Designing a minibinder for a bacterial PPOX class probable F420-dependent enzyme

Target sequence: MDLDVAREFLRGSHHAVLLTRHVDGRPQMSPVTVGVDAEGCLVVSSRETAVKTRNARRDPQVSVCAFTDAFFGDWVQVDGTAEIISLPEAMDHLVSYYRDISGEHPDWDDYRAAMVRDRRVIIRITPHRAGPDVHG

Starting binder: GEEADRAEVRRLAHIIVREARRHGEGIPSETQLLPPAVPVRAFDALVRRHRGSRESRRAARRLKRLSPRAVRAVLRHAITAWEIMTN

Computed backbone of the complex, before any changes:
Amino acid sequence: MDLDVAREFLRGSHHAVLLTRHVDGRPQMSPVTVGVDAEGCLVVSSRETAVKTRNARRDPQVSVCAFTDAFFGDWVQVDGTAEIISLPEAMDHLVSYYRDISGEHPDWDDYRAAMVRDRRVIIRITPHRAGPDVHG
Amino acid sequence: GEEADRAEVRRLAHIIVREARRHGEGIPSETQLLPPAVPVRAFDALVRRHRGSRESRRAARRLKRLSPRAVRAVLRHAITAWEIMTN
Repeated sequence: MDLDVAREFLRGSHHAVLLTRHVDGRPQMSPVTVGVDAEGCLVVSSRETAVKTRNARRDPQVSVCAFTDAFFGDWVQVDGTAEIISLPEAMDHLVSYYRDISGEHPDWDDYRAAMVRDRRVIIRITPHRAGPDVHG
Repeated sequence: GEEADRAEVRRLAHIIVREARRHGEGIPSETQLLPPAVPVRAFDALVRRHRGSRESRRAARRLKRLSPRAVRAVLRHAITAWEIMTN
């Protein structure tokens, strides 16, 4: 599958499972809300201390399986390389992430304060491969 | 029931998310499957139980006046915002 086709799917479908790897190589899969940033990378918000954050920081080879709200609907897998962006640098990414998925926040100052309080980070994934297709 | 514009939908959804986060309550996607009056009453009960702010109490009263369609829009937005902030 062309990466641009996968990105277009991900701009409309934000529910996904993120696969990271434990230190022993065993997979760790968790539900995430995924966006696509202006440069075409996949973005996920997480906590600094989350298992997925620690795993992706250690082993940046990750995969995302994104799907529609229909259980037997379309889906796509994207494989990529993760980078963890922490505060304060993460803040502009966290704002864009929210805006792209949910629209304007009615109180951006409250949102920013929550991101600091919760120690939110961005897991930014440079995609390398997508597929096989959206039908499964 | 009354209608709500996009800005009010976002504002009410934000208040719902904030109250849920403050008190360790979730906003599961299954909430959209319920008759709208059910989650409206649940939010009112949450605000009362925790002696919510004047803003939260006004939001609970406002939600009770909205049409089912407007409530569904607020809930859909709140679920998305909840998911973004709790991933």

All structures and binding effects described here come from computation, not from experiment.

Q: The first candidate makes the replacement R61->E in the binder's fourth helix, where the arginine has no lasting contact with the target. How does it compare with the starting design?

A: The replacement is predicted to be neutral, so the starting design remains the current lead. E61 also stays clear of the target, which probably explains why its charge matters little. Elsewhere, binder H14 loses a hydrogen bond to target D110.

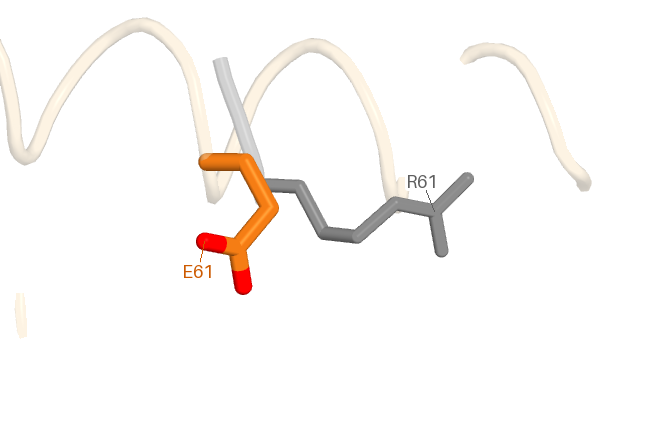
R61->E, with no target residue near enough to draw; close-ups show the old side chain in gray, the new one in orange and target residues in blue. Only one of the repeated predictions is pictured each time, with dashes for its possible hydrogen bonds; the discussion ignores those that don't recur across predictions.

Q: N87, the binder's last residue, rests against target V32, hydrogen bonds to T33 and makes a backbone hydrogen bond to R120. What does N87->E do?

A: It ranks worse and is dropped. Glutamate gives up those interactions and only grazes target P31, S45, S46, K52 and R120. Binder H77 gains a hydrogen bond to the target's S102 backbone, while H14 loses its bond to D110. The short, neutral amide probably fits against the target's strand better than a longer, charged group.

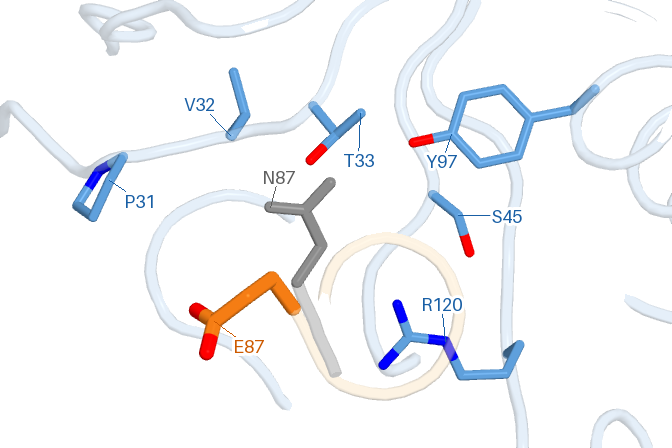
N87->E beside target P31, V32, T33, S45, Y97 and R120.

Q: In the binder's fifth helix, M85 lies against target Y111. How does M85->F fare?

A: The predicted loss is large. Yet F85 reaches target Y111, A114 and M115 and makes a backbone hydrogen bond to R120, although binder H14 again loses its bond to D110. Added contact need not mean a better fit, and a rigid ring may sit less comfortably here than flexible methionine.

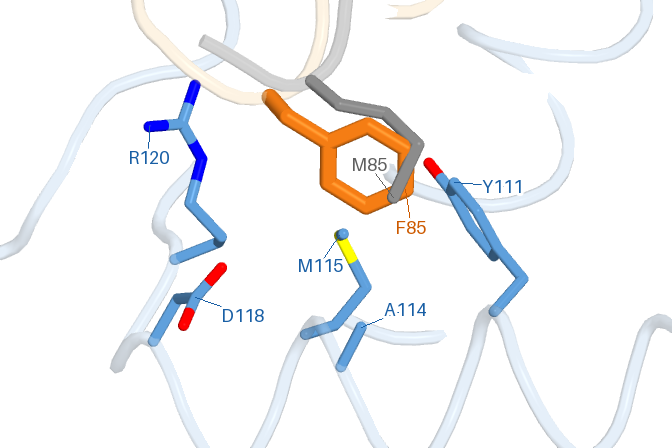
M85->F with target Y111, A114, M115, D118 and R120.

Q: R11, in the binder's first helix, only brushes target P106. What comes of R11->L?

A: This candidate ranks better and becomes the current lead. L11 still touches P106 only lightly. Binder M85 gains contact with target Y98, while N87 loses its packing against V32 and H14 its bond to D110. These shifts offer no clear explanation, but leucine favors helices and may be a better neighbor than a charged group for the nonpolar proline ring.

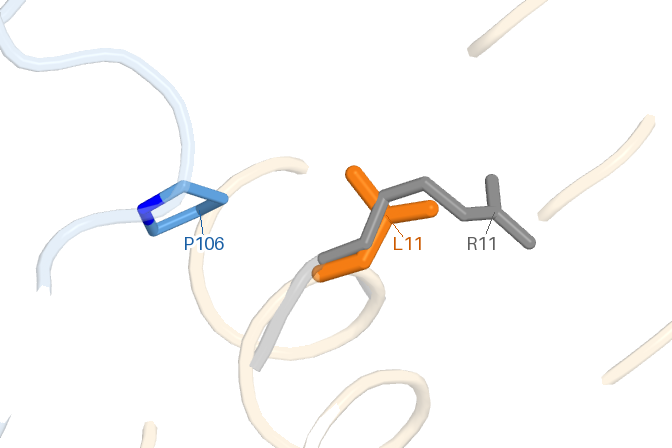
R11->L next to target P106.

Q: Binder R10, one position earlier, skims target S102, E104 and P106. What is the effect of R10->Y?

A: It ranks far worse, and arginine stays. The tyrosine settles against target G103. The contacts do not account for so large a drop, though the positive charge may be useful near the acidic E104, or the ring may crowd this loop.

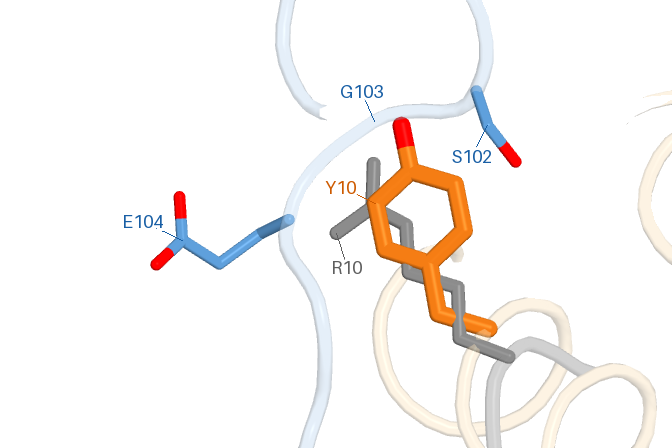
R10->Y alongside target S102, G103 and E104.

Q: I84, on the binder's fifth helix, nestles among target T33, Y97, Y98 and I101. How does I84->L compare?

A: The result is predicted to be neutral, and the current lead keeps isoleucine. Leucine meets the same target residues. This largely hydrophobic pocket seems to accept either branching pattern in a nonpolar side chain of this size.

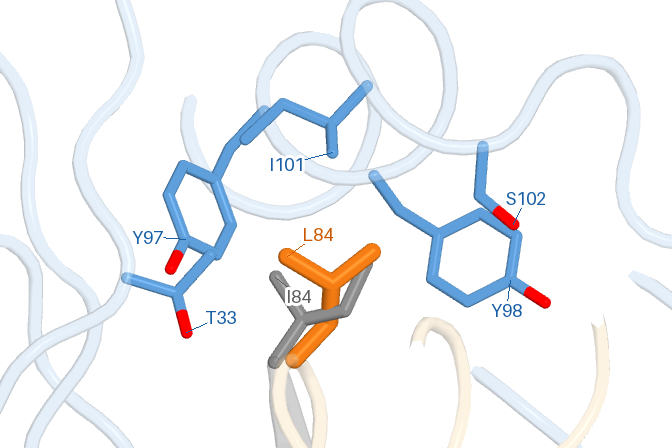
I84->L among target T33, Y97, Y98, I101 and S102.

Q: R21, in the binder's first helix, forms a salt bridge with target D118 but also sits near the positive R117. What happens with R21->D?

A: The ranking hardly moves, so R21 is retained. Aspartate pairs with target R117 instead, and binder M85 loses its packing against Y98 and Y111. With both charges on offer in this patch, one salt bridge probably just stands in for the other.

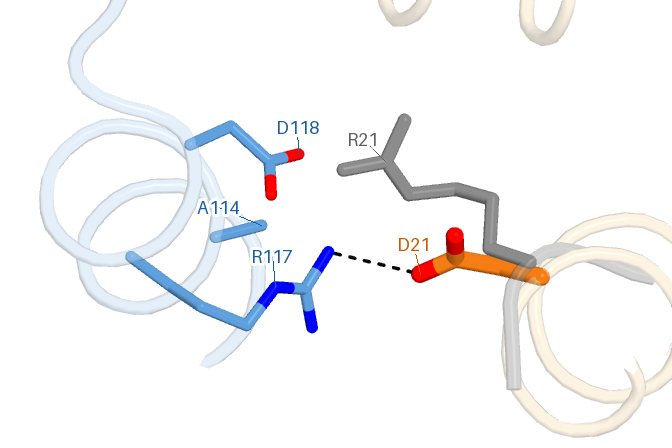
R21->D facing target A114, R117 and D118.

Q: E83, in the binder's fifth helix, hydrogen bonds to target H15. How does the charge reversal E83->R turn out?

A: It is predicted to be deleterious and is not kept. Arginine makes only glancing contact with target H15 and T33. Binder H77 comes to rest on S102, and M85 leaves Y98. The likely cost is the lost hydrogen bond, since a carboxylate can accept one from histidine and arginine cannot.

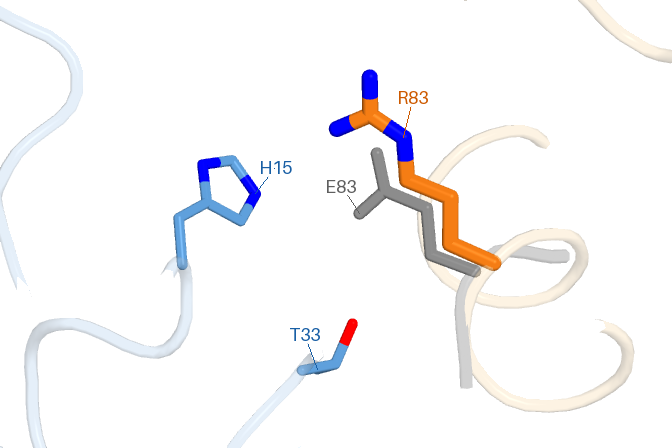
E83->R near target H15 and T33.

Q: The next candidate carries I84->A, at the binder residue enclosed by target T33, Y97, Y98 and I101. Where does it rank?

A: It ranks far worse than the current lead. The binder can no longer be placed on the target with confidence, so there are no new contacts to interpret. A lone methyl group presumably leaves empty much of the space that isoleucine and leucine fill.

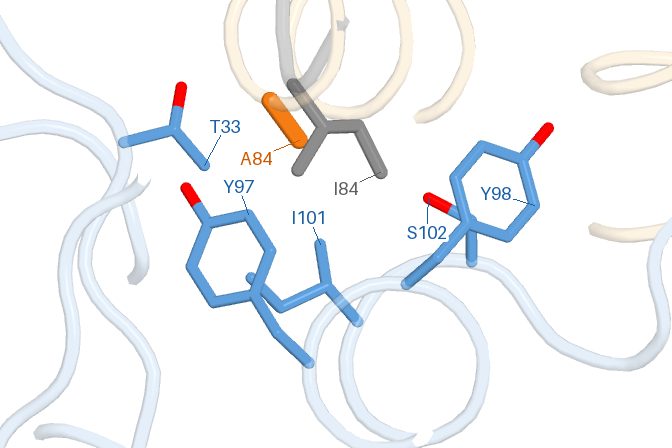
I84->A with target T33, Y97, Y98, I101 and S102.

Q: In the current lead, which carries L11, binder M85 touches target Y98, Y111 and M115. What does M85->F do in this setting?

A: It again gives a predicted loss, though a smaller one. F85 keeps Y111 and M115, lacks Y98 and makes a backbone hydrogen bond to R120. Binder I84 also gains a backbone bond to R120, and N87 adds packing on V32 and a bond to the T33 backbone. Since these additions do not rescue it, the shape of methionine seems to suit the site better.

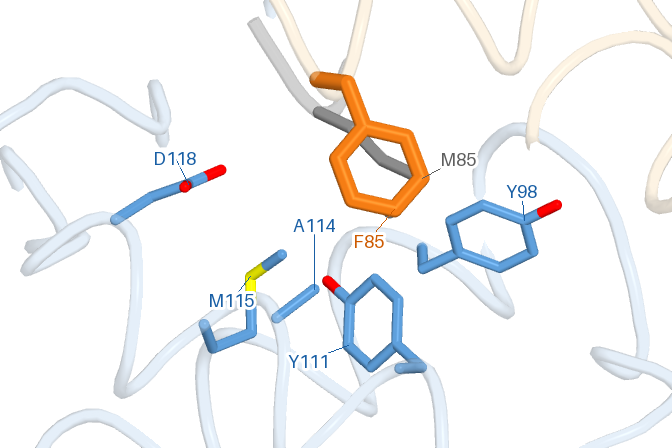
M85->F amid target Y98, Y111, A114, M115 and D118.

Q: Binder L11 makes light contact with target P106. What follows from L11->E?

A: The candidate ranks worse, so leucine stays. Glutamate grazes P106 in the same way, leaving the contacts uninformative. With both arginine and glutamate ranking below leucine, the preference may be for a nonpolar side chain over either charge.

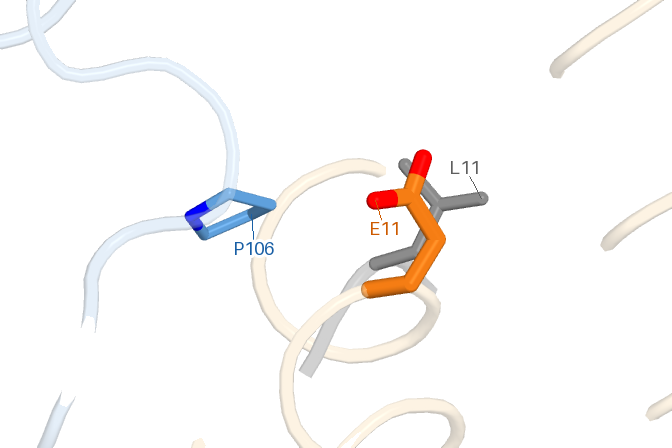
L11->E beside target P106.

Q: T86, near the end of the binder's fifth helix, just reaches target R120. How does T86->D perform?

A: It is predicted to be neutral and is set aside. Aspartate comes within reach of target R47 and R120 but forms no salt bridge, probably too loose an encounter for the opposite charges to help. Binder N87 regains contact with V32 as M85 loses Y98.

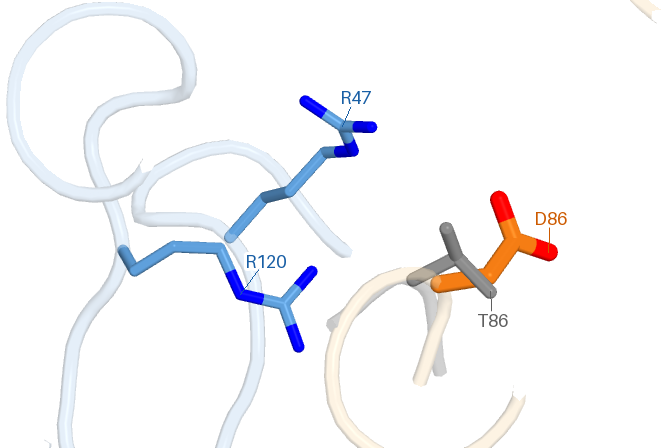
T86->D with target R47 and R120.

Q: H77, also in the binder's fifth helix, hydrogen bonds to target S102 in the current lead. What is the outcome of H77->T?

A: The two rank about equally, and histidine remains. Threonine only brushes S102. The hydrogen bond seems to contribute little, perhaps because water can satisfy these polar groups just as well.

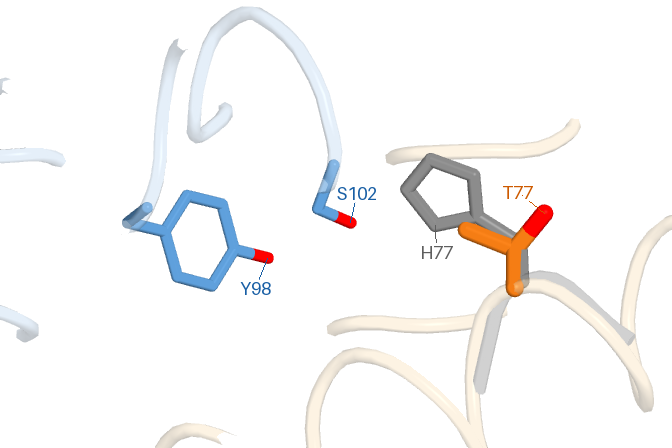
H77->T near target Y98 and S102.

Q: What about I84->P, where the binder's isoleucine contacts target T33, Y97, Y98 and I101?

A: It is predicted to be strongly deleterious, and no reliable bound arrangement emerges. Proline lacks both the reach of isoleucine and the backbone NH that a helix uses for hydrogen bonding. It probably underfills the pocket and may also distort the end of the helix.

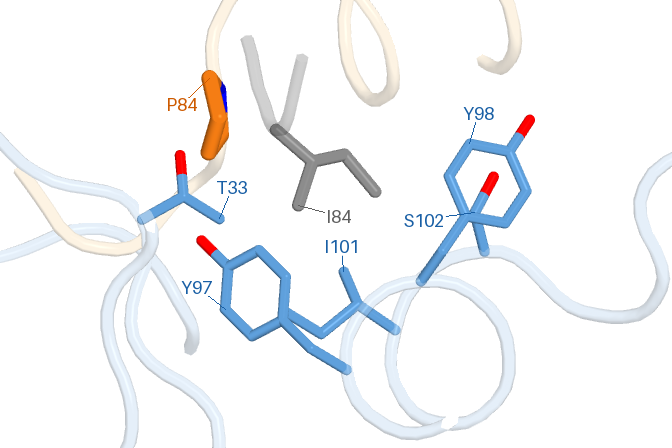
I84->P, laid onto the earlier design's pose, with target T33, Y97, Y98, I101 and S102.

Q: Binder A81, a turn before I84, sits against target Y98. How does A81->G do?

A: There is no clear predicted gain or loss, and alanine is kept. Glycine scarcely touches Y98, and binder M85 also loses that contact, while N87 gains packing on V32 and T33 and a hydrogen bond to the T33 backbone. Either the methyl group matters little or those gains offset its removal.

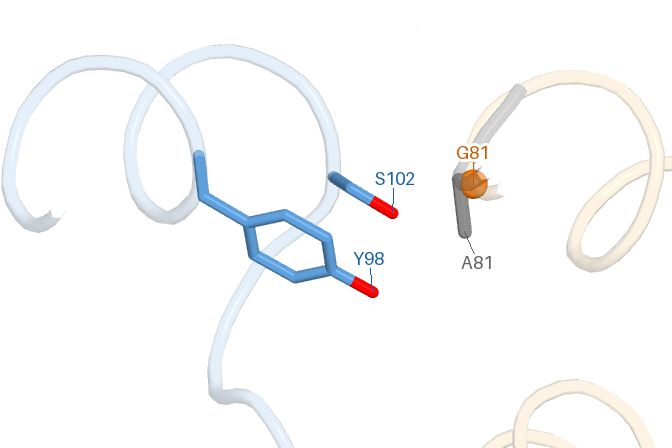
A81->G next to target Y98 and S102.

Q: Binder M85 spans target Y98, Y111 and M115. What does M85->A bring?

A: It brings a large predicted loss. Alanine has none of that packing, only a backbone hydrogen bond to target R120. Binder I84 gains a similar bond and N87 touches V32, but these do not compensate. Taken with phenylalanine, the result suggests that this site needs a side chain both long and adaptable.

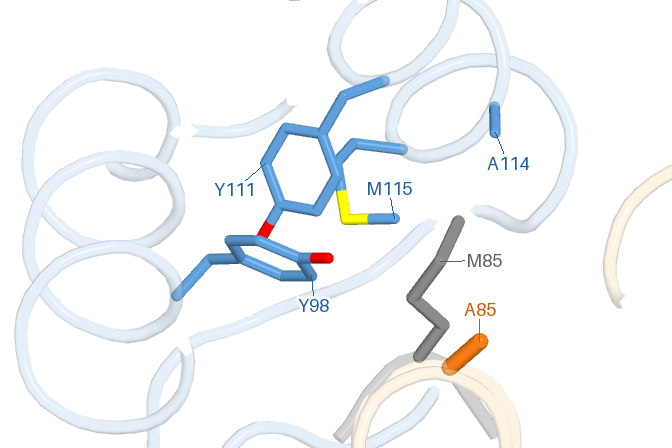
M85->A with target Y98, Y111, A114 and M115.

Q: H14, in the binder's first helix, lies against target H105, P106 and D110. How does H14->W rank?

A: It ranks better and takes over as the current lead, with L11 carried along. Tryptophan contacts the same residues and hydrogen bonds to D110. Binder R18 gains a salt bridge to D110 and I84 a backbone bond to R120, although R21 now sits near the positive R47 and M85 loses Y98. The broad indole probably covers the histidine and proline more fully while offering its NH to the aspartate.

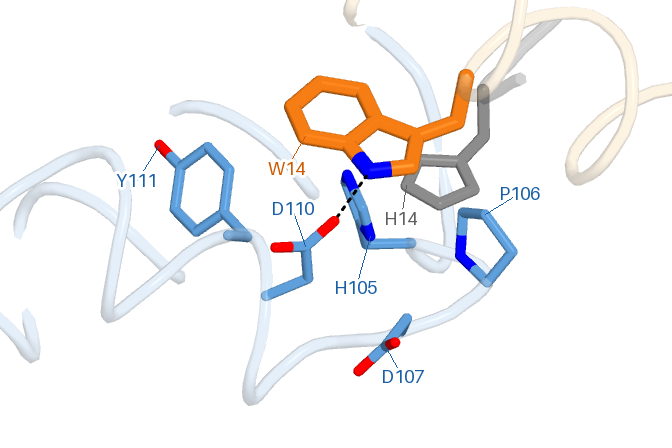
H14->W with target H105, P106, D107, D110 and Y111.

Q: With W14 in place, binder R10 lightly touches the target from S102 through E104, and at P106. What does R10->Y do now?

A: Once more it ranks far worse. Tyrosine presses against target G103 and E104, so closer contact is again no advantage. The cause remains uncertain, but the repeat suggests that this loop prefers a flexible, positive neighbor to an aromatic ring.

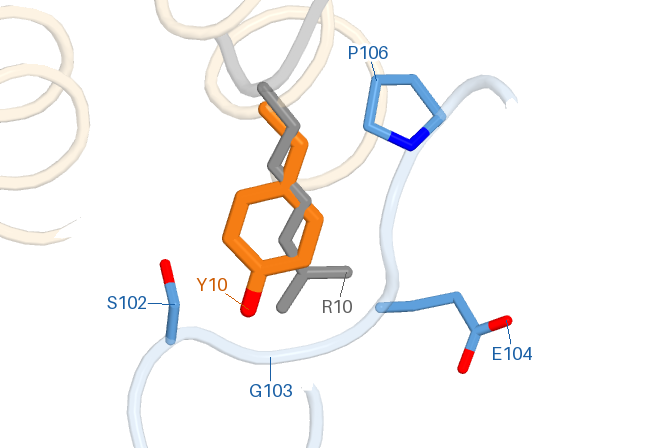
R10->Y alongside target S102, G103, E104 and P106.

Q: Binder R61 still has no persistent target contact. How does R61->E fare in the design carrying L11 and W14?

A: It is again predicted to be neutral, and the current lead stands. Glutamate makes no lasting contact either, consistent with a position outside the interface.

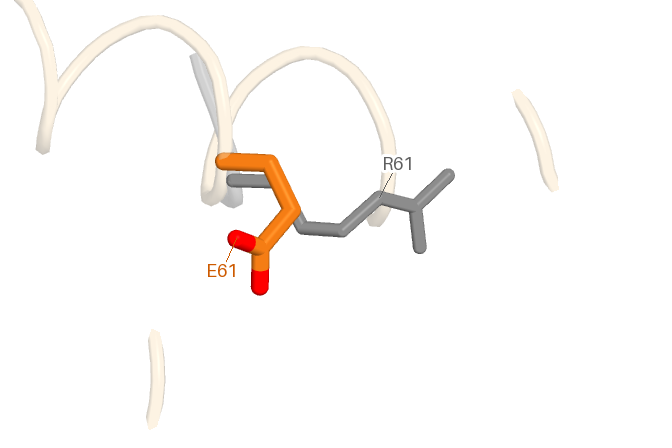
R61->E, with no target residue close enough to be shown.

The best design overall carries R11->L and H14->W. It ranks far better than the starting design, and its interface is predicted with confidence.

Final binder: GEEADRAEVRLLAWIIVREARRHGEGIPSETQLLPPAVPVRAFDALVRRHRGSRESRRAARRLKRLSPRAVRAVLRHAITAWEIMTN

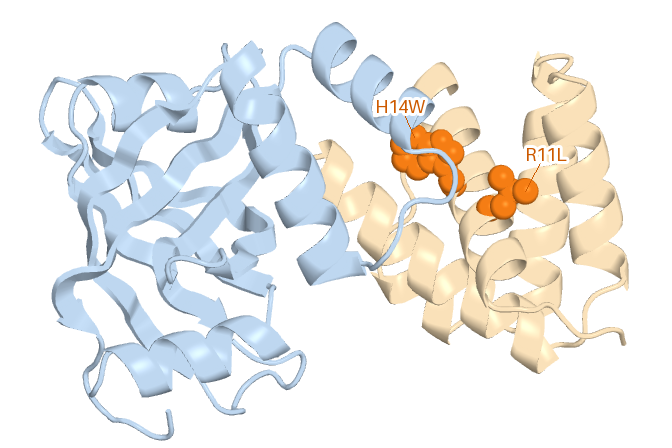
The whole final complex, with the target in pale blue, the binder in pale orange and the side chains that differ from the start as orange spheres.

Q: What does this target want from a binder?

A: The predictions favor hydrophobic anchors at the end of the binder's fifth helix. Position 84 needs isoleucine or leucine against target Y97, Y98 and I101, and position 85 does best with methionine against Y111 and M115. Polar partners flank them: glutamate at 83 for target H15, and asparagine at 87, which in the final model hydrogen bonds to T33, Y97 and, through its backbone, R120.

On the binder's first helix, the predictions favor tryptophan at 14 over target H105 and P106, with D110 engaged by both W14 and binder R18. They also favor leucine at 11 and arginine at 10, light as the contacts there are. Binder positions 21, 61, 77, 81 and 86 tolerate the replacements tried, with no predicted gain.

The choices to avoid, by these predictions, are alanine or proline at 84, alanine or phenylalanine at 85, tyrosine at 10, a charged residue at 11, arginine at 83 and glutamate at 87.